# A nanobody against the strand and helices of a plasmid stabilization protein

A tyrosine marks this site on a plasmid stabilization protein from Flavobacteriales. It projects from a strand near the N-terminus, beside helices that expose leucines and isoleucines, with charged residues around the rim. The binder was a 126-residue nanobody.

Target sequence: MKVIYSKNALITLHEIIEFLEYRWTEKEIQNLNNDLEKLIESLRDKIISYPKIDSKANLRFAFIGKKQIKVFFETHNDSVEILLFWANKKDPKHLKFLLNLK

Starting nanobody: QVQLQESGGGLVQAGGSLRLSCAASGNISSIHVMGWYRQAPGKERELVASILVRTFKEYADSVKGRFTISRDNAKNTVYLQMNSLKPEDTAVYYCAAILISDTDRFDFDDPPNKYWGQGTQVTVSS

Backbone model:
Amino acid sequence: MKVIYSKNALITLHEIIEFLEYRWTEKEIQNLNNDLEKLIESLRDKIISYPKIDSKANLRFAFIGKKQIKVFFETHNDSVEILLFWANKKDPKHLKFLLNLK
Amino acid sequence: QVQLQESGGGLVQAGGSLRLSCAASGNISSIHVMGWYRQAPGKERELVASILVRTFKEYADSVKGRFTISRDNAKNTVYLQMNSLKPEDTAVYYCAAILISDTDRFDFDDPPNKYWGQGTQVTVSS
């Protein structure tokens, strides 16, 4: 299973990490790294038990960082695309726009 | 427009340690992935370690627990601390950088090769 990051995923992850560098300890940041690594390993191994958001789009999400960050991804036959990292404090209307939800 | 300069390679005995450095210069404001790749004689270039967005790290299975990638944001420099070196680690090590503006999608296994350093030789003797 190939795991691919979209441009929006890289941008949103960068924004989250810049915010956390001044608020979280190194241990908390390392735990966040571990959460993402485990998610990616799960996706590469085709262990997919994450909740669907939209049945028509194969859109799913997972939590990392003690459920403070959602990772949205889309499954395909041979790949998984990480679409977005989303902190709970962000505007839900903007989230729907970035995910192309109605 | 990004220039990468590796340093820190050399000859070391098995079980020893080396620290590689890669300094980035030029138009670096949108760099999001930096990493180390290596190429042994007669083999293809392979991922060693990468750091996504300053803190997220990926390692090849063969180096986990022995190598550590890190980044100094103030100096725009990425490091590879290599411990418990083995003769199998002998290779030319290349720094790579990928700007967000140059990629629609990113795959750690097959990254777009936008910017490469010149490489630094690491030789591990038995």

Residues are numbered sequentially along each chain, without an antibody numbering scheme. All structures and binding outcomes described here were predicted by computer, and none was measured.

In the starting model, the binder's CDR3 ran along the target strand, forming backbone hydrogen bonds from F106 to the tyrosine, Y5, and from D104 to K7. CDR2 lay across the target helices, and CDR1 touched the target's H14. Each variant was made from, and compared with, the best design up to that point, called the reference.

## 1. V53I/R54H/F56M

The first variant carried V53I/R54H/F56M, all in CDR2, and its predicted binding was weaker than that of the starting design. Originally, V53 had rested against the target's L13 and H14, R54 had formed a salt bridge with E18, and F56 had filled a largely hydrophobic patch lined by L13, I17, L32, N33 and L36. The variant could not be placed on the target with confidence. Added bulk, lost charge or the missing aromatic ring could each have been responsible.

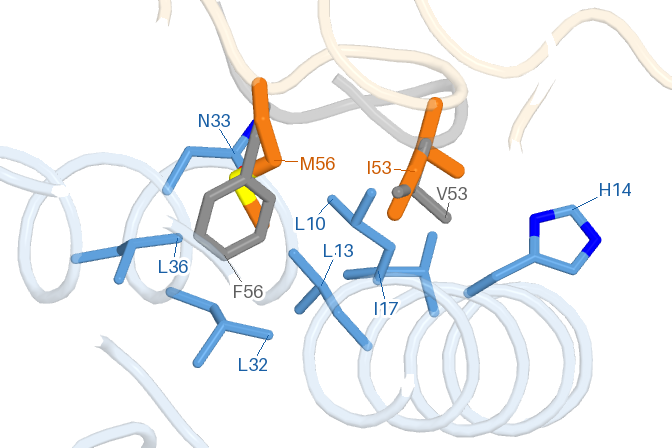
Binder edits F56M and V53I near target L13, H14, I17 and L36, with old side chains gray, new ones orange and target residues blue. These views use one predicted model apiece and draw its polar contacts as dashes; the text goes by what most predictions agree on, which may be fewer bonds.

## 2. F56H/S101Y

With F56H in CDR2 and S101Y in CDR3, predicted binding was weaker. No reliable bound arrangement emerged. Histidine keeps a ring but is smaller and more polar than phenylalanine, plausibly a poor match for the target's leucines. However, S101 had only grazed the target's K7, and a large tyrosine there may also have interfered.

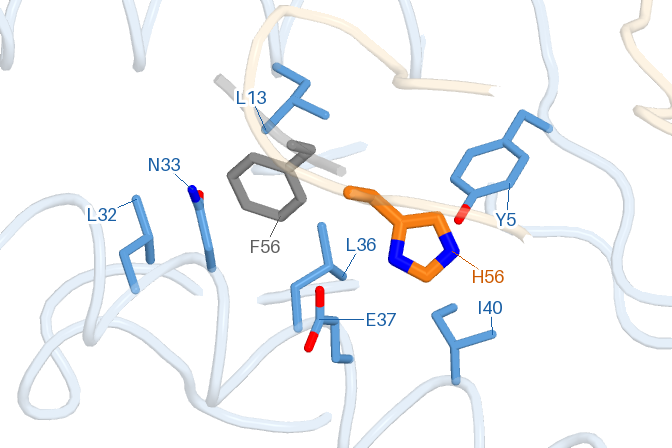
Binder edit F56H among target L13, L32, N33 and L36.

## 3. V53A/F106V/F108L

V53A in CDR2 was combined with F106V/F108L in CDR3, and predicted binding was stronger. A53 still touched the target's L13 and H14. V106 kept the backbone hydrogen bond to target Y5, while its side chain met L10 instead of the tyrosine, and L108 took over the contact that F108 had made with Y5. Elsewhere, binder V33 reached target L10 and binder E58 hydrogen-bonded to Y5.

Smaller side chains may have let the surfaces settle together, although no single edit could be credited. This variant became the reference.

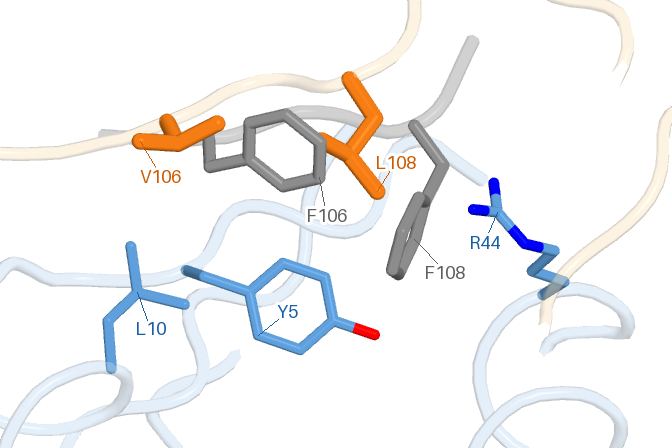
Binder edits F106V and F108L beside target Y5, L10 and R44.

## 4. V33W/F56N/V106W

The combination V33W/F56N/V106W, one edit in each CDR, weakened predicted binding. Tryptophan at binder position 33 lost the valine's contact with target L10. N56 hydrogen-bonded to the target's N33 and still touched L36, but gave up L13, I17 and L32. W106 lay against both Y5 and L10, and binder L108 gained a backbone hydrogen bond with target V3, while E58 lost its bond to Y5. The new interactions apparently did not repay the lost hydrophobic packing.

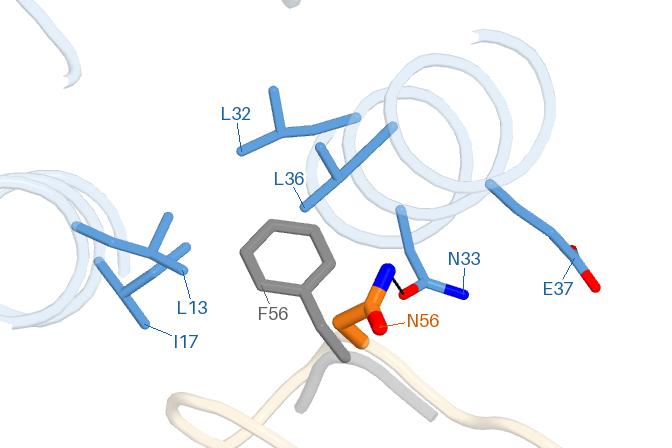
Binder edit F56N near target L13, I17, L32, N33 and L36.

## 5. T55R

The single CDR2 edit T55R left predicted binding about the same. Threonine had touched the target's I17 and hydrogen-bonded to N33. Arginine gave up that bond, stretched across I17 and I29, and formed salt bridges with E21 and E26. Exposed salt bridges compete with water and restrain a flexible side chain, which may explain the even trade. The edit was not kept.

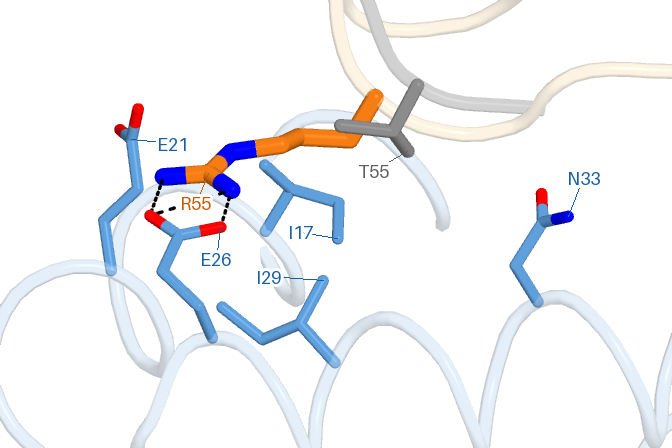
Binder edit T55R with target I17, E21, E26, I29 and N33.

## 6. T103L

Predicted binding fell with T103L, in CDR3. Both threonine and leucine merely brushed the target's K7, so local contacts did not explain the result. The differences lay farther away, where binder V33, L52 and A53 lost contact with target L10, Y5 and L13, respectively. L52 instead met H14, and the CDR2 backbone hydrogen-bonded to target E21. An indirect shift in how the binder sat is one possible cause.

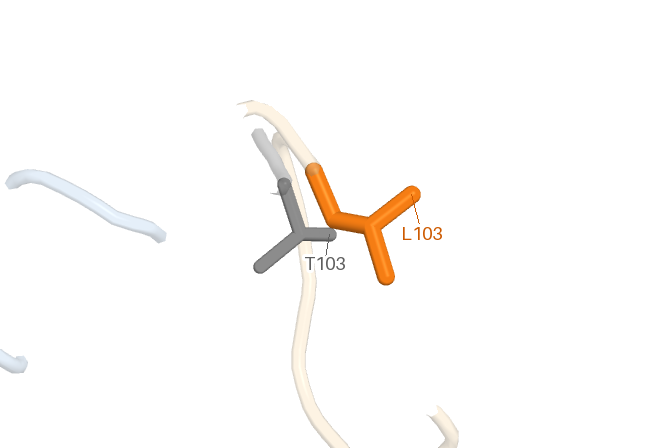
Binder edit T103L, with no target residue close enough to be drawn.

## 7. T55R/V106I

Pairing T55R with V106I produced no appreciable change in predicted binding. R55 again lay along the target's I17 and I29, this time forming a salt bridge with E26 alone. Like valine, I106 kept the backbone bond to target Y5 and touched L10. Since T55R had been neutral by itself, the extra carbon at position 106 appeared to be tolerated without adding anything. The reference was unchanged.

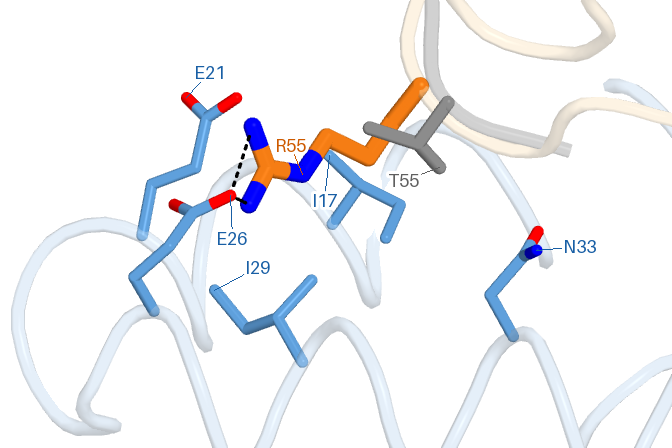
Binder edit T55R near target I17, E26 and I29.

## 8. A53N/T55L/I100F

A53N/T55L in CDR2, together with I100F in CDR3, gave weaker predicted binding. N53 touched the target's I17 in place of L13 and H14. L55 lay against I17 and I29 without the threonine's hydrogen bond to N33, although the backbone of binder K57 picked up that partner. Whereas I100 had nestled among target K7, L10 and I11, F100 reached only L10. Binder V33 and L52 also lost contacts, suggesting that the larger side chains together fitted the helical surface less closely.

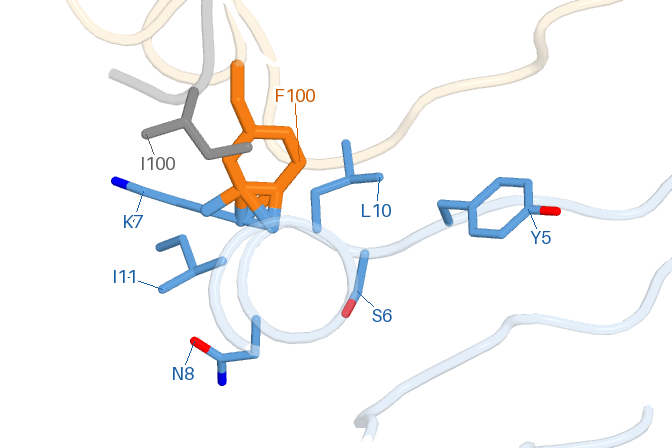
Binder edit I100F near target K7, L10 and I11.

## 9. F56L/V106Y

For F56L/V106Y, the prediction was weaker binding. L56 retained the target's L13 and L36 and reached Y5, but no longer covered I17, L32 or N33. Y106 reproduced the valine's contacts with nothing added. Binder R54 gained a salt bridge with target E26, while V33 lost L10 and both L52 and E58 lost Y5. Leucine may cover the patch less fully than phenylalanine, though the tyrosine could equally have disturbed the fit.

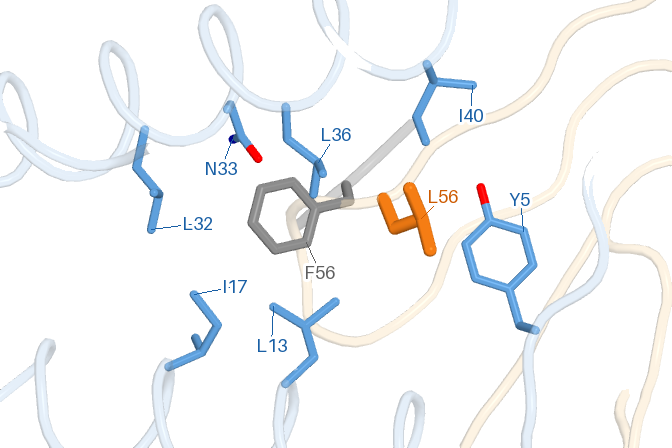
Binder edit F56L among target Y5, L13, I17 and L36.

## 10. I100V

Shortening a CDR3 side chain with I100V strengthened predicted binding. Valine touched the same target residues as isoleucine had, K7, L10 and I11, so the contacts offered no direct explanation. It may be that this spot at the start of the helix fits a compact branched side chain more comfortably. The variant became the new reference.

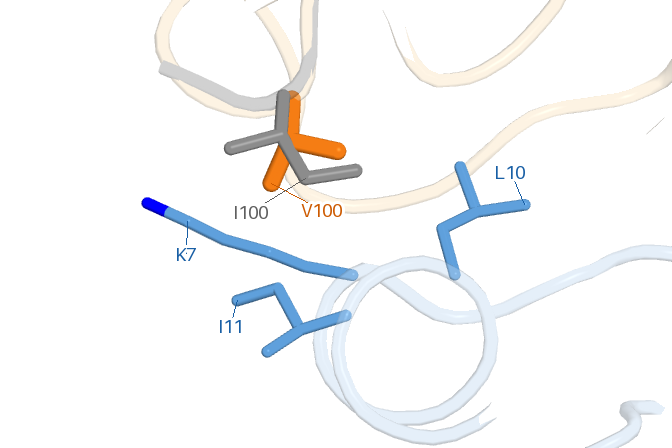
Binder edit I100V against target K7, L10 and I11.

## 11. V106L/D107E

The neighboring CDR3 edits V106L/D107E made predicted binding weaker. L106 preserved the backbone bond to target Y5 and the contact with L10. E107 still lay against the target's K2 but lost the salt bridge that aspartate had made, and binder T55 lost a hydrogen bond to target N33. The longer acid may have put its charge in the wrong place, though a cost from leucine could not be excluded.

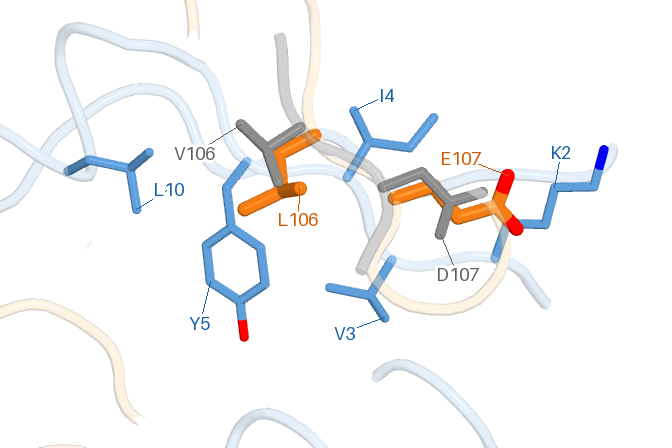
Binder edits V106L and D107E along target K2, I4, Y5 and L10.

## 12. R105I

Predicted binding was weaker after R105I, also in CDR3. Arginine had done double duty, lying against the target's I4 and E81 while pairing its charge with E81. Isoleucine kept the packing but could not form the salt bridge. New contacts from binder D107 to target I4, and from D109 to K2, did not compensate, suggesting that the positive charge at position 105 mattered.

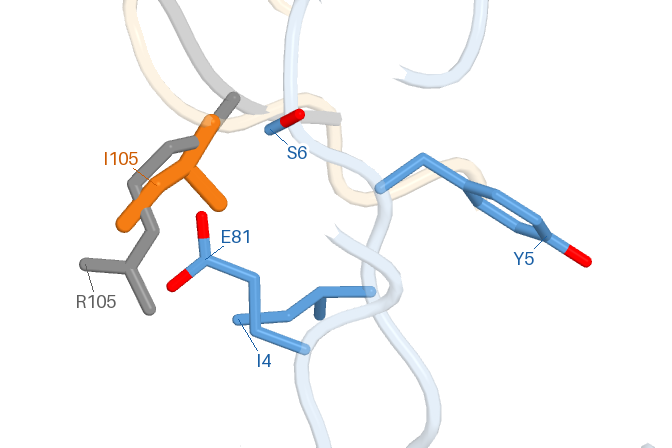
Binder edit R105I beside target I4 and E81.

## 13. A53F/T55G

With A53F/T55G in CDR2, predicted binding was far weaker. In the reference, A53 sat against the target's L13, H14 and I17, while T55 touched I17 and hydrogen-bonded to N33. The variant had no dependable position on the target. Phenylalanine could have crowded the helix and glycine could have loosened the loop, but this variant alone could not separate the two.

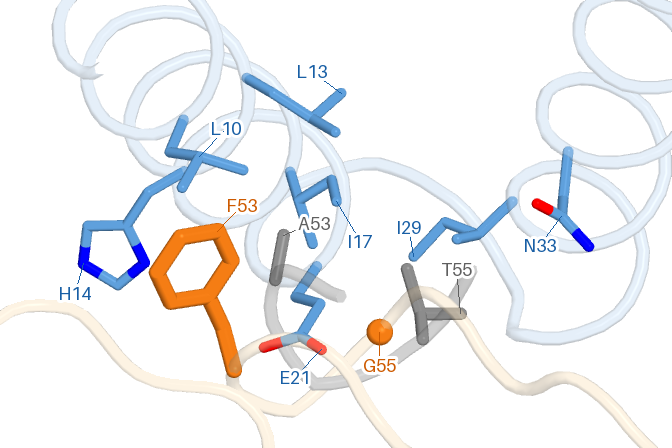
Binder edits A53F and T55G near target L13, H14, I17 and N33.

## 14. L52W

The CDR2 edit L52W led to weaker predicted binding. Tryptophan reached the target's Y5, L10 and L13, where leucine had touched only Y5. Its neighbors lost ground, however, as binder H32 and V33 left L10 and A53 left L13. Binder R54 and T55 formed new hydrogen bonds with target E21. The large ring seems to have gained its own contacts by displacing those around it.

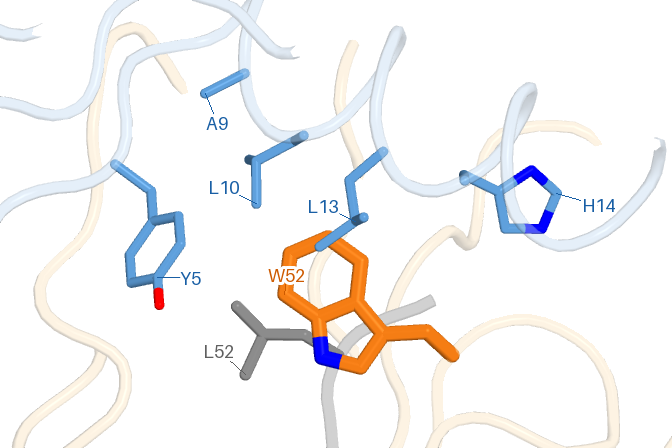
Binder edit L52W near target Y5, L10 and L13.

## 15. A53F

On its own, A53F made predicted binding far weaker. The alanine's close fit against the target's L13, H14 and I17 gave way to a complex that could not be modelled confidently. This edit was therefore sufficient for a large loss without T55G. Most likely the helix passes too close to position 53 to admit a phenyl ring, however hydrophobic the surroundings.

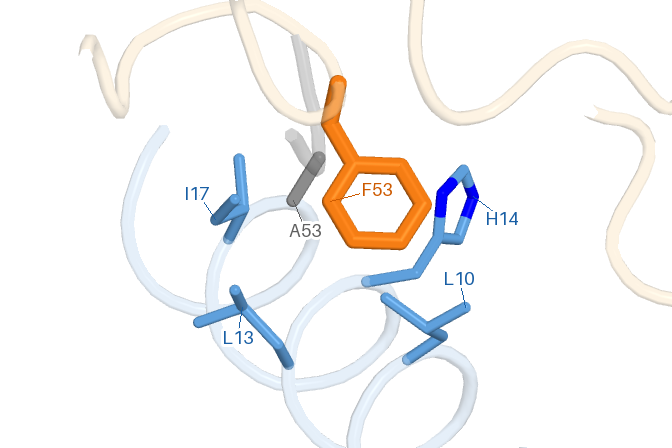
Binder edit A53F facing target L13, H14 and I17.

## 16. V33P/K114A

V33P in CDR1 and K114A in CDR3 together gave stronger predicted binding. Proline retained the valine's contact with target L10, and position 114 had no lasting contact with the target before or after. Binder H32 withdrew from target L10 and H14, while I31 settled onto I11 and H14, and L52 reached L10. Proline restricts the backbone and may have reshaped CDR1, but an indirect effect of K114A remained possible. Both edits entered the reference.

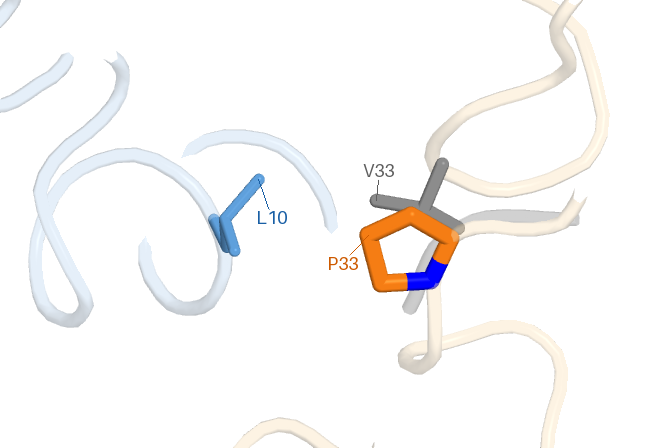
Binder edit V33P beside target L10.

## 17. K57T

Predicted binding was essentially unchanged by K57T, in CDR2. Neither lysine nor threonine made a persistent contact with the target, which is consistent with the neutral result. The edit was not carried forward.

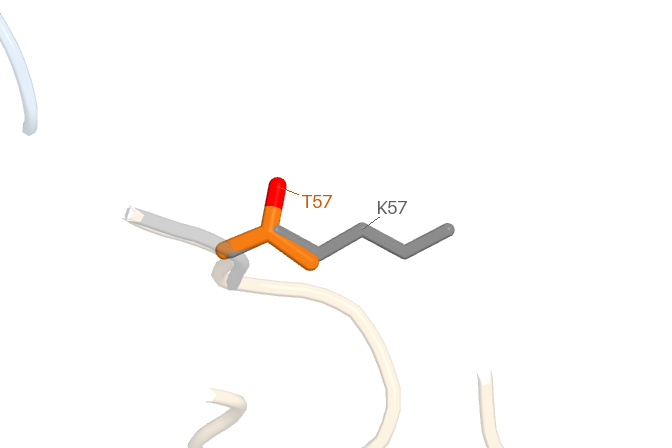
Binder edit K57T, with no target residue near enough to be shown.

## The final design

The best design overall was variant 16, which differed from the start by V33P/V53A/I100V/F106V/F108L/K114A. Its predicted binding was far stronger than that of the starting nanobody, although confidence in the modelled interface was only moderate.

Final nanobody: QVQLQESGGGLVQAGGSLRLSCAASGNISSIHPMGWYRQAPGKERELVASILARTFKEYADSVKGRFTISRDNAKNTVYLQMNSLKPEDTAVYYCAAILVSDTDRVDLDDPPNAYWGQGTQVTVSS

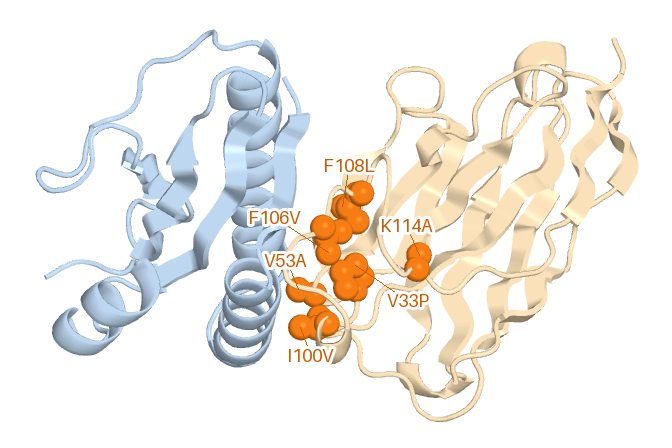
The final complex, with the target pale blue, the binder pale orange and the side chains that differ from the start as orange spheres.

## What the target wants from a binder

Along the target strand, the predictions favor a CDR3 that bonds through its backbone, from binder positions 104 and 106 to K7 and Y5. Valine at 106 and leucine at 108 suited the target's L10 and Y5, and isoleucine at 106 was tolerated. Charges complete this edge, with binder R105 facing target E81, D107 facing K2 and D109 facing R44. Of these, only R105 was tested alone, and it is best retained.

Against the target helix bearing L10, I11, L13, H14 and I17, the predictions favor compact nonpolar side chains: alanine at binder position 53, valine at 100, leucine at 52 and, less certainly, proline at 33, with I31 alongside. Phenylalanine remains the preferred residue at 56, where it finally lay against target N33, L36 and E37. Every variant that replaced it had weaker predicted binding, though each carried other edits too.

The main things to avoid are large rings at binder positions 52 and especially 53, and leucine at 103. Extra salt bridges from position 55 brought no predicted gain. In these models, the target favored a close fit of modest side chains over added bulk.